Nanobody mutations against a YigZ family protein

The target is a YigZ family protein: MQTSYKTVYAGGTSEIIEKKSRFIATVIPIKSEEEALSFIEQMKKKNWDASHNCSAYVLGLNQELQRCSDDGEPSKTAGRPMLDILLGEGIHNTAVVVTRYFGGTLLGTGGLVRAYQSAAKEGLANSIIIEKHFGKQYEITTDYNGIGKLQYIAGTMNLTILSTDYTDIVKATLLIPPDAFGSFQKKITEATNGRAVMEELADVYYAFLDQEILIENA

The starting nanobody is: QVQLVESGGGLVQAGGSLTLSCVASGRIFRRPVMGWFRQAPGKEREFVAAIYRVIGETNYADSVKGRFTISRDDAKNTVYLQMNSLKPEETAVYYCAAGSEFRFETTAEDYDYWGQGTQVTVSS

Structure prediction before any mutation:
């Protein structure tokens, strides 16, 4: 089954002001719970003079690890609302801390919920978010007549050729989403009269950023 | 494609100063951490300094604290290492690196992208 998921490539910050309180969001990508806990600890140390350093983080391909903390705010007025933003935006492998400096005017529980959610949303909006897709790497072996046909088919199907090796034969490495495999296989087989040989190499997650492809093993 | 390029290395007398620069592609410069490592002949690559993008914190190896300063210029996608009061034992190839690890314990394995290195030679 092909899946895609969103994650933060480059984190960001935001600041909103509600009834004179400052709510400062800081967003980072994380790879582990240890990273999330380290980040939260450092934010509490850096902002020791803040009223609260509330947090939420999500890890896993299915967002299966979910954590949040109100850090002295009333129960479920900060951490849970922030976590709900991450979950509702479909964000994975990300931590958010919202630091509050109390401004002298109380917010009700509804006001706190809205302020923490707004800060988290703005922090994410200032972040670079990428979408990772599942795909398979294939090695296609063909001759010099076949490579041109392969390039044409890949181009028309909007598939990525990762590399091409020219020796006495041509070996090209392609990135093919599972739902495109059948169509690609049919087209390359017809175009090369069955001479092209396809070999599955690896399952990967990939994303595009700044006209480049980012790849990691699945 | 070259993604990280160091410059500013050279020969300097002991006690002198040198500034290293590392220009990164925008994609690489936006990674959570950028750092400097060094490798003397016959030795393992060792951590020198790191700077964290979003939180702004810096981390230094004990041997360089107070003498070296890491900084970044977001407009130029450049990280700097200012090295003062240089010692002959700091002769090494200095490498710029970028990674996604958010911890204060940094090892070379936490970094995904590396430059080619720039030679620093400190004469006695």
């Amino acid at each position: 089954m092909q899946t895609s998921y969103k994650t933060v490539y480059a984190g960001g910050t935001s600041e909103i002001i509600e009834k004179k309180s400052r709510f400062i969001a800081t967003v980072i990508p994380i790879k582990s719970e240890e990273e999330a806990l380290s980040f939260i600890e450092q934010m509490k140390k850096k902002n020791w003079d803040a009223s609260h350093n509330c947090s939420a983080y999500v890890l896993g391909l299915n967002q299966e690890l979910q954590r949040c903390s109100d850090d002295g705010e009333p129960s479920k007025t900060a951490g849970r609302p922030m976590l709900d933003i991450l979950l509702g935006e479909g964000i994975h492998n990300t931590a958010v801390v919202v630091t509050r400096y109390f401004g002298g005017t109380l917010l009700g529980t509804g006001g706190l919920v809205r302020a923490y959610q707004s800060a988290a949303k703005e922090g994410l909006a200032n972040s670079i978010i990428i979408e990772k897709h599942f795909g398979k790497q294939y090695e296609i072996t063909t001759d010099y007549n076949g490579i041109g046909k392969l390039q044409y088919i890949a181009g028309t199907m909007n598939l990525t050729i990762l590399s091409t090796d020219y020796t006495d034969i041509v070996k090209a490495t392609l990135l093919i989403p599972p739902d495109a495999f059948g169509s690609f296989q049919k087209k390359i087989t017809e175009a090369t009269n069955g001479r092209a040989v396809m070999e599955e190499l690896a399952d990967v997650y990939y994303a595009f950023l700044d006209q480049e492809i980012l790849i990691e093993n699945a | 494609q070259v993604q990280l390029v160091e410059s500013g290395g050279g020969l300097v007398q002991a006690g002198g100063s040198l500034t290293l620069s590392c220009v990164a592609s925008g994609r690489i410069f936006r990674r959570p951490v950028m750092g400097w490592f060094r490798q003397a002949p016959g030795k393992e690559r060792e951590f020198v300094a790191a700077i964290y993008r979003v939180i702004g914190e810096t981390n230094y190896a004990d041997s360089v604290k107070g003498r070296f300063t890491i900084s970044r210029d977001d407009a130029k996608n450049t990280v700097y290492l200012q090295m003062n009061s240089l010692k002959p034992e700091e002769t090494a190839v200095y490498y710029c690196a970028a990674g996604s690890e958010f911890r204060f314990e940094t090892t070379a394995e936490d970094y995904d992208y590396w430059g080619q290195g720039t030679q620093v030679t400190v004469s006695s």

Nothing here is measured: every structure is a prediction, and every effect on binding is judged from how a model rates the interface.

The first mutant carries S100N in CDR3, where the serine hydrogen-bonds to target K31. It is predicted to bind worse and is dropped. The model cannot place this mutant reliably, so there are no new contacts to explain the result.

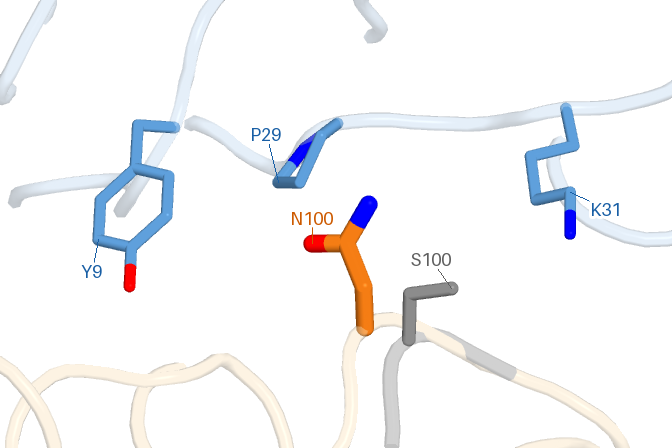
S100N near target Y9, P29 and K31, with the old side chain gray, the new one orange and target residues blue. Dashes in these pictures mark polar contacts in a single prediction; only those that persist from model to model count as bonds in the text.

P32I in CDR1 is paired with E101R in CDR3. The proline only grazes target P29, while the glutamate lies against the similarly charged target E35. The result is a large predicted gain, and this mutant becomes the best design so far. Binder I32 packs against target I28, and R101 rests against target K31 and forms a salt bridge with E35. Added hydrophobic contact and the switch from repulsion to attraction probably both help.

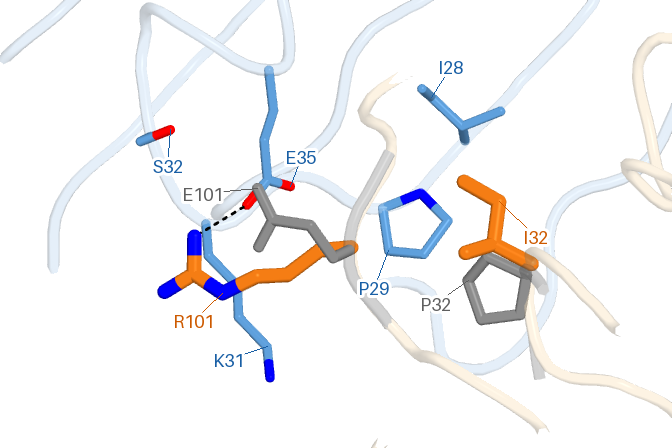
P32I and E101R beside target I28, P29, K31 and E35.

R27V and R31I replace two CDR1 arginines that lie against target Y9. R27 also contacts target L209 and pairs with E212. The calculation strongly disfavors the mutant and finds no dependable pose. Short, branched side chains may lack the reach and charge this patch calls for, though either mutation could be responsible.

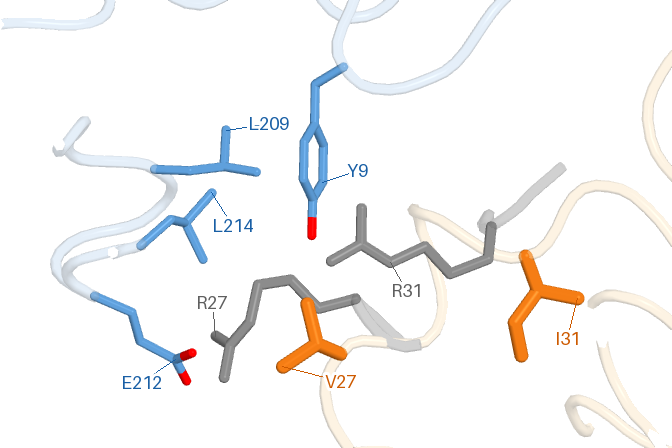
R27V and R31I near target Y9, L209 and E212.

R101E restores the original glutamate, removing the arginine that touches target K31 and pairs with E35. This is predicted to diminish binding. The glutamate again sits against target E35, and binder V54 loses contact with target T26. Repulsion between the two carboxylates is the likely cause.

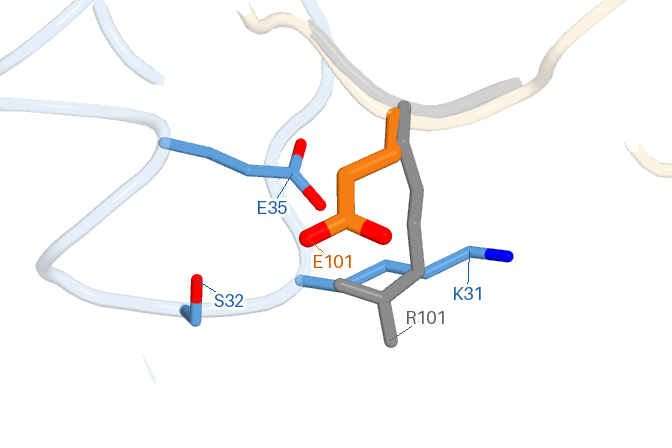
R101E with target K31, S32 and E35.

The next mutant combines G56D in CDR2 with S100N. The glycine has no stable contact, and the serine now only brushes target K31. The pair is favored by the calculation and carried forward. Binder N100 hydrogen-bonds to the backbone of target Y9 and packs against P29, while D56 just reaches target K46. Since S100N alone is disfavored in the starting design, the gain may come from D56, from the asparagine fitting better alongside I32 and R101, or from both.

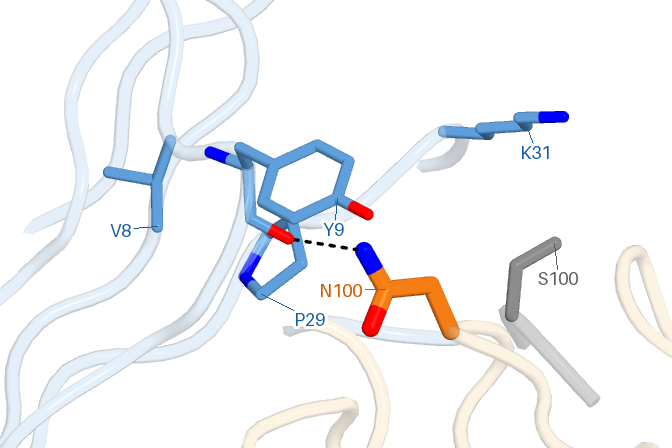
S100N among target V8, Y9, P29 and K31.

I32N and R103T change an isoleucine resting on target I28 and P29 and a CDR3 arginine hydrogen-bonded to target Q42. The outcome is a predicted loss. Binder N32 keeps only the P29 contact, and T103 skims target S38. A polar amide probably suits the hydrophobic target I28 poorly, but its effect cannot be separated from the lost hydrogen bond.

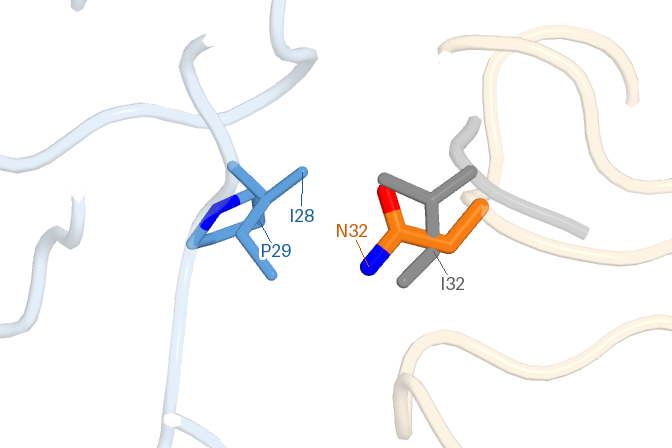
I32N beside target I28 and P29.

R27K alters the arginine that hydrogen-bonds to target Y9, lies against Y9 and L209, and pairs with E212. Predicted binding is essentially unchanged, and the arginine stays. Lysine keeps the packing and salt bridge without the hydrogen bond, suggesting that length and positive charge matter most here.

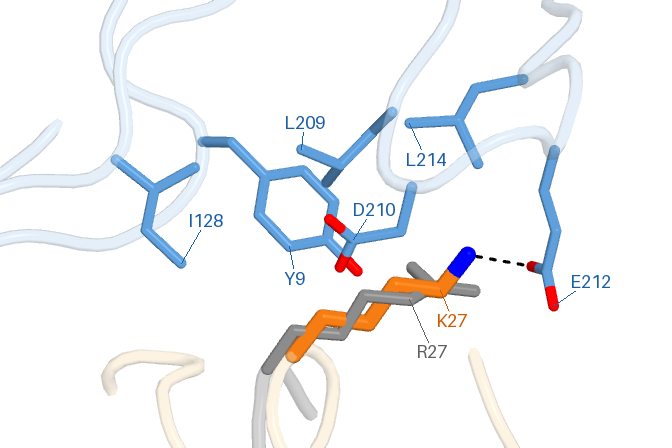
R27K near target Y9, L209, D210 and E212.

R31K makes the same swap at a binder arginine that lies against target Y9 and hydrogen-bonds to its backbone. This mutant is disfavored by the calculation. Lysine retains the packing but loses the bond, which may depend on the reach and geometry of arginine's guanidinium group.

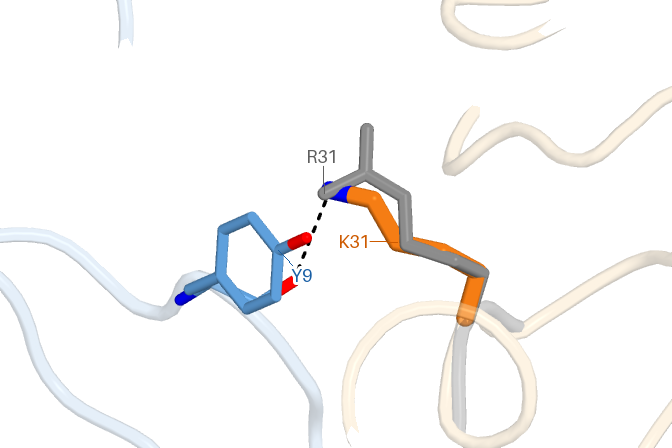
R31K beside target Y9.

N100M replaces the asparagine that bonds to the backbone of target Y9 and touches P29. The mutant is predicted to bind far worse. Methionine still meets P29 but cannot supply the hydrogen bond, and binder R27, R30 and R31 each lose one too. The asparagine may therefore help hold CDR1 in position against the target.

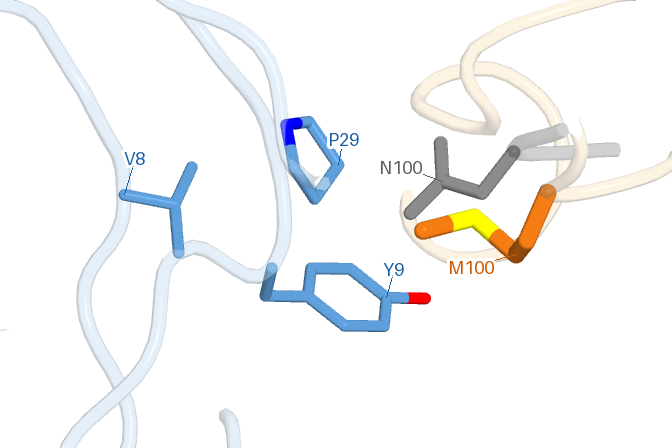
N100M with target V8, Y9 and P29.

I55W is tried together with R101E. In CDR2, I55 contacts target F39 and bonds through its backbone to K46, while binder R101 pairs with target E35. A large predicted loss follows, with no trustworthy pose. Tryptophan may be too bulky for the site, compounding the charge repulsion expected from the glutamate.

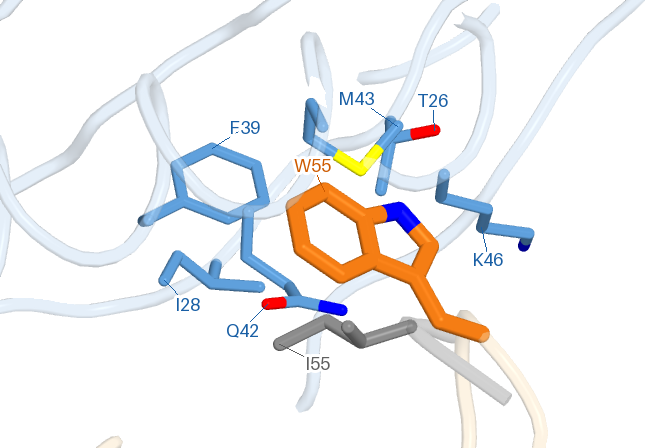
I55W laid onto the earlier design's pose, near target F39, Q42, M43 and K46.

R101E is then tested alone in the best design so far, again removing the salt bridge to target E35. It is predicted to bind worse. The two acids meet once more, and CDR1 loses hydrogen bonds to target Y9 and N126. The preference for arginine over glutamate thus persists with D56 and N100 in the binder.

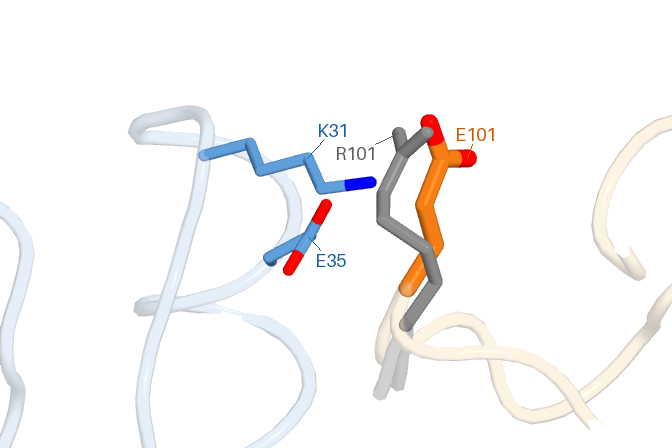
R101E beside target K31 and E35.

R103L exchanges the arginine hydrogen-bonded to target Q42 for a leucine. It is predicted to boost binding and joins the best design so far. Leucine packs against target E34 and S38. Elsewhere, binder R27 gains a salt bridge to target D210, and binder R30 and V54 gain hydrogen bonds to target G11 and K46, although some packing is lost. A compact nonpolar side chain may fit this helix surface better and let the other loops settle.

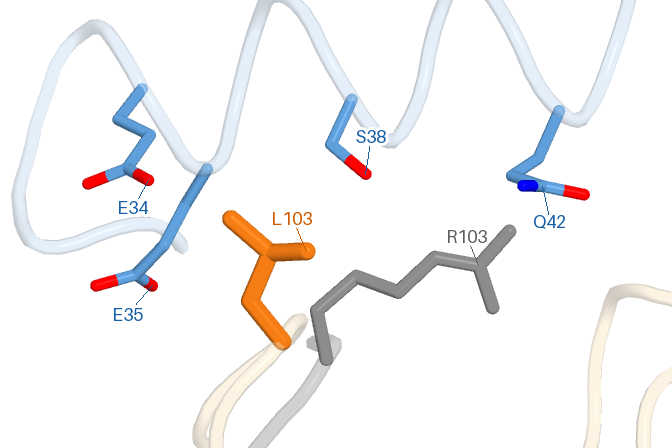
R103L among target E34, E35, S38 and Q42.

R30Q and D56Q neutralize two binder charges. R30 bonds to the backbone of target G11 and N126 and rests on I128, while D56 lightly touches target K46. The calculation strongly disfavors the pair. Binder Q30 only grazes target A10 and I128, Q56 has no lasting contact, and R27 loses its salt bridge to target E212. Losing the arginine's backbone bonds is a plausible cause, but the two mutations are not separated.

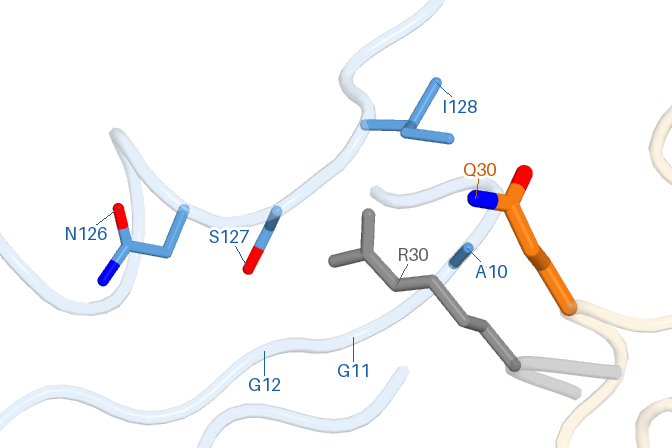
R30Q near target A10, G11, N126 and I128.

I28T and Y113T alter two binder residues beside target Y9, which the isoleucine brushes and the tyrosine hydrogen-bonds to. Together they are predicted to diminish binding. Neither threonine keeps a stable contact, the pose shifts, and binder R27 loses its hydrogen bond to Y9. One or both original side chains may help orient the nanobody.

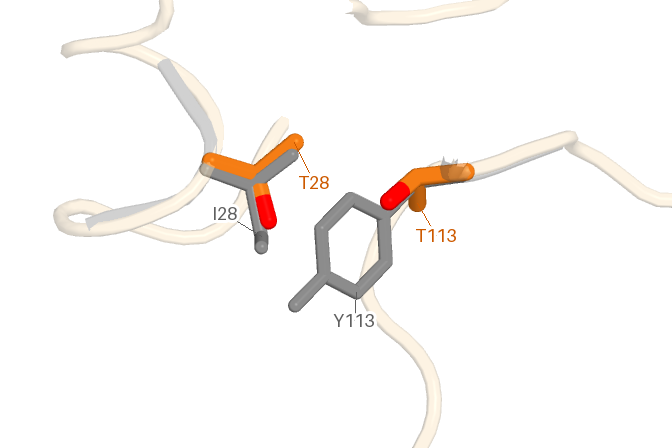
I28T and Y113T, with the old binder laid onto the new pose.

R53I and N100V replace side chains that hydrogen-bond to the target backbone, at G11 and Y9 respectively. The predicted loss is large. Binder I53 makes no consistent contact, V100 merely rests against Y9, and the nanobody shifts. Neither nonpolar side chain can donate a hydrogen bond, which probably leaves the loops less well anchored.

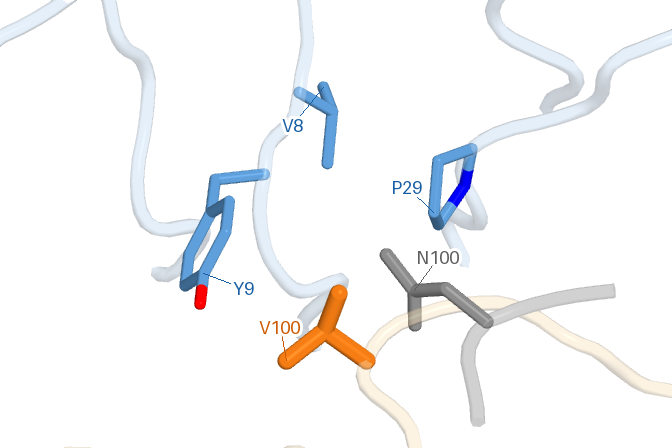
N100V with target V8, Y9 and P29.

N100W and F102L change the asparagine bonded to target Y9 and a phenylalanine nestled among target I28, E35, S38, F39 and Q42. The mutant is predicted to bind far worse, and its placement is uncertain. Tryptophan may crowd a small polar site, and leucine may underfill the space the aromatic ring occupies, but no reliable contacts confirm either idea.

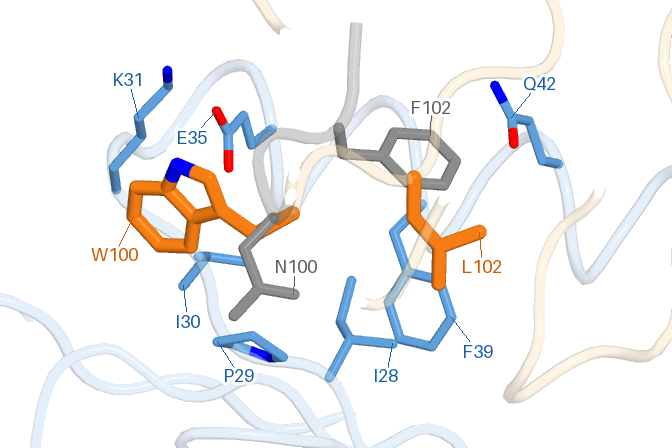
N100W and F102L near target I28, P29, E35, F39 and Q42.

The best design overall carries P32I, G56D, S100N, E101R and R103L. It is predicted to bind far better than the start, with a confidently modelled interface.

Its sequence is: QVQLVESGGGLVQAGGSLTLSCVASGRIFRRIVMGWFRQAPGKEREFVAAIYRVIDETNYADSVKGRFTISRDDAKNTVYLQMNSLKPEETAVYYCAAGNRFLFETTAEDYDYWGQGTQVTVSS

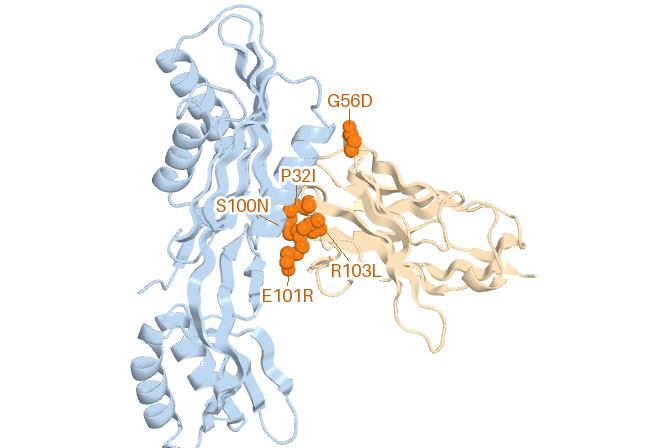
The final complex, with the target pale blue, the binder pale orange and side chains that differ from the start as orange spheres.

The predictions favor a binder that hydrogen-bonds to the target's exposed backbone. Binder R31 and N100 do this at target Y9, R53 at target G11, and R30 at target G11 and N126. They also favor positive charge facing the target's acids: arginine at binder position 101 for E35, and arginine or lysine at 27 for E212. Hydrophobic packing completes the modelled interface, with binder I32 on target I28 and P29, F102 between target I28 and the helix bearing F39, and L103 on target E34 and S38.

Single mutations support the preferences at binder positions 27, 31, 100, 101 and 103. The others, including keeping I55, D56 and Y113, rest on paired mutations and are less certain. The calculations argue against glutamate at 101, lysine at 31 and nonpolar side chains at 100 and, more tentatively, against replacing the arginines at 27, 30 and 53 with shorter, neutral residues.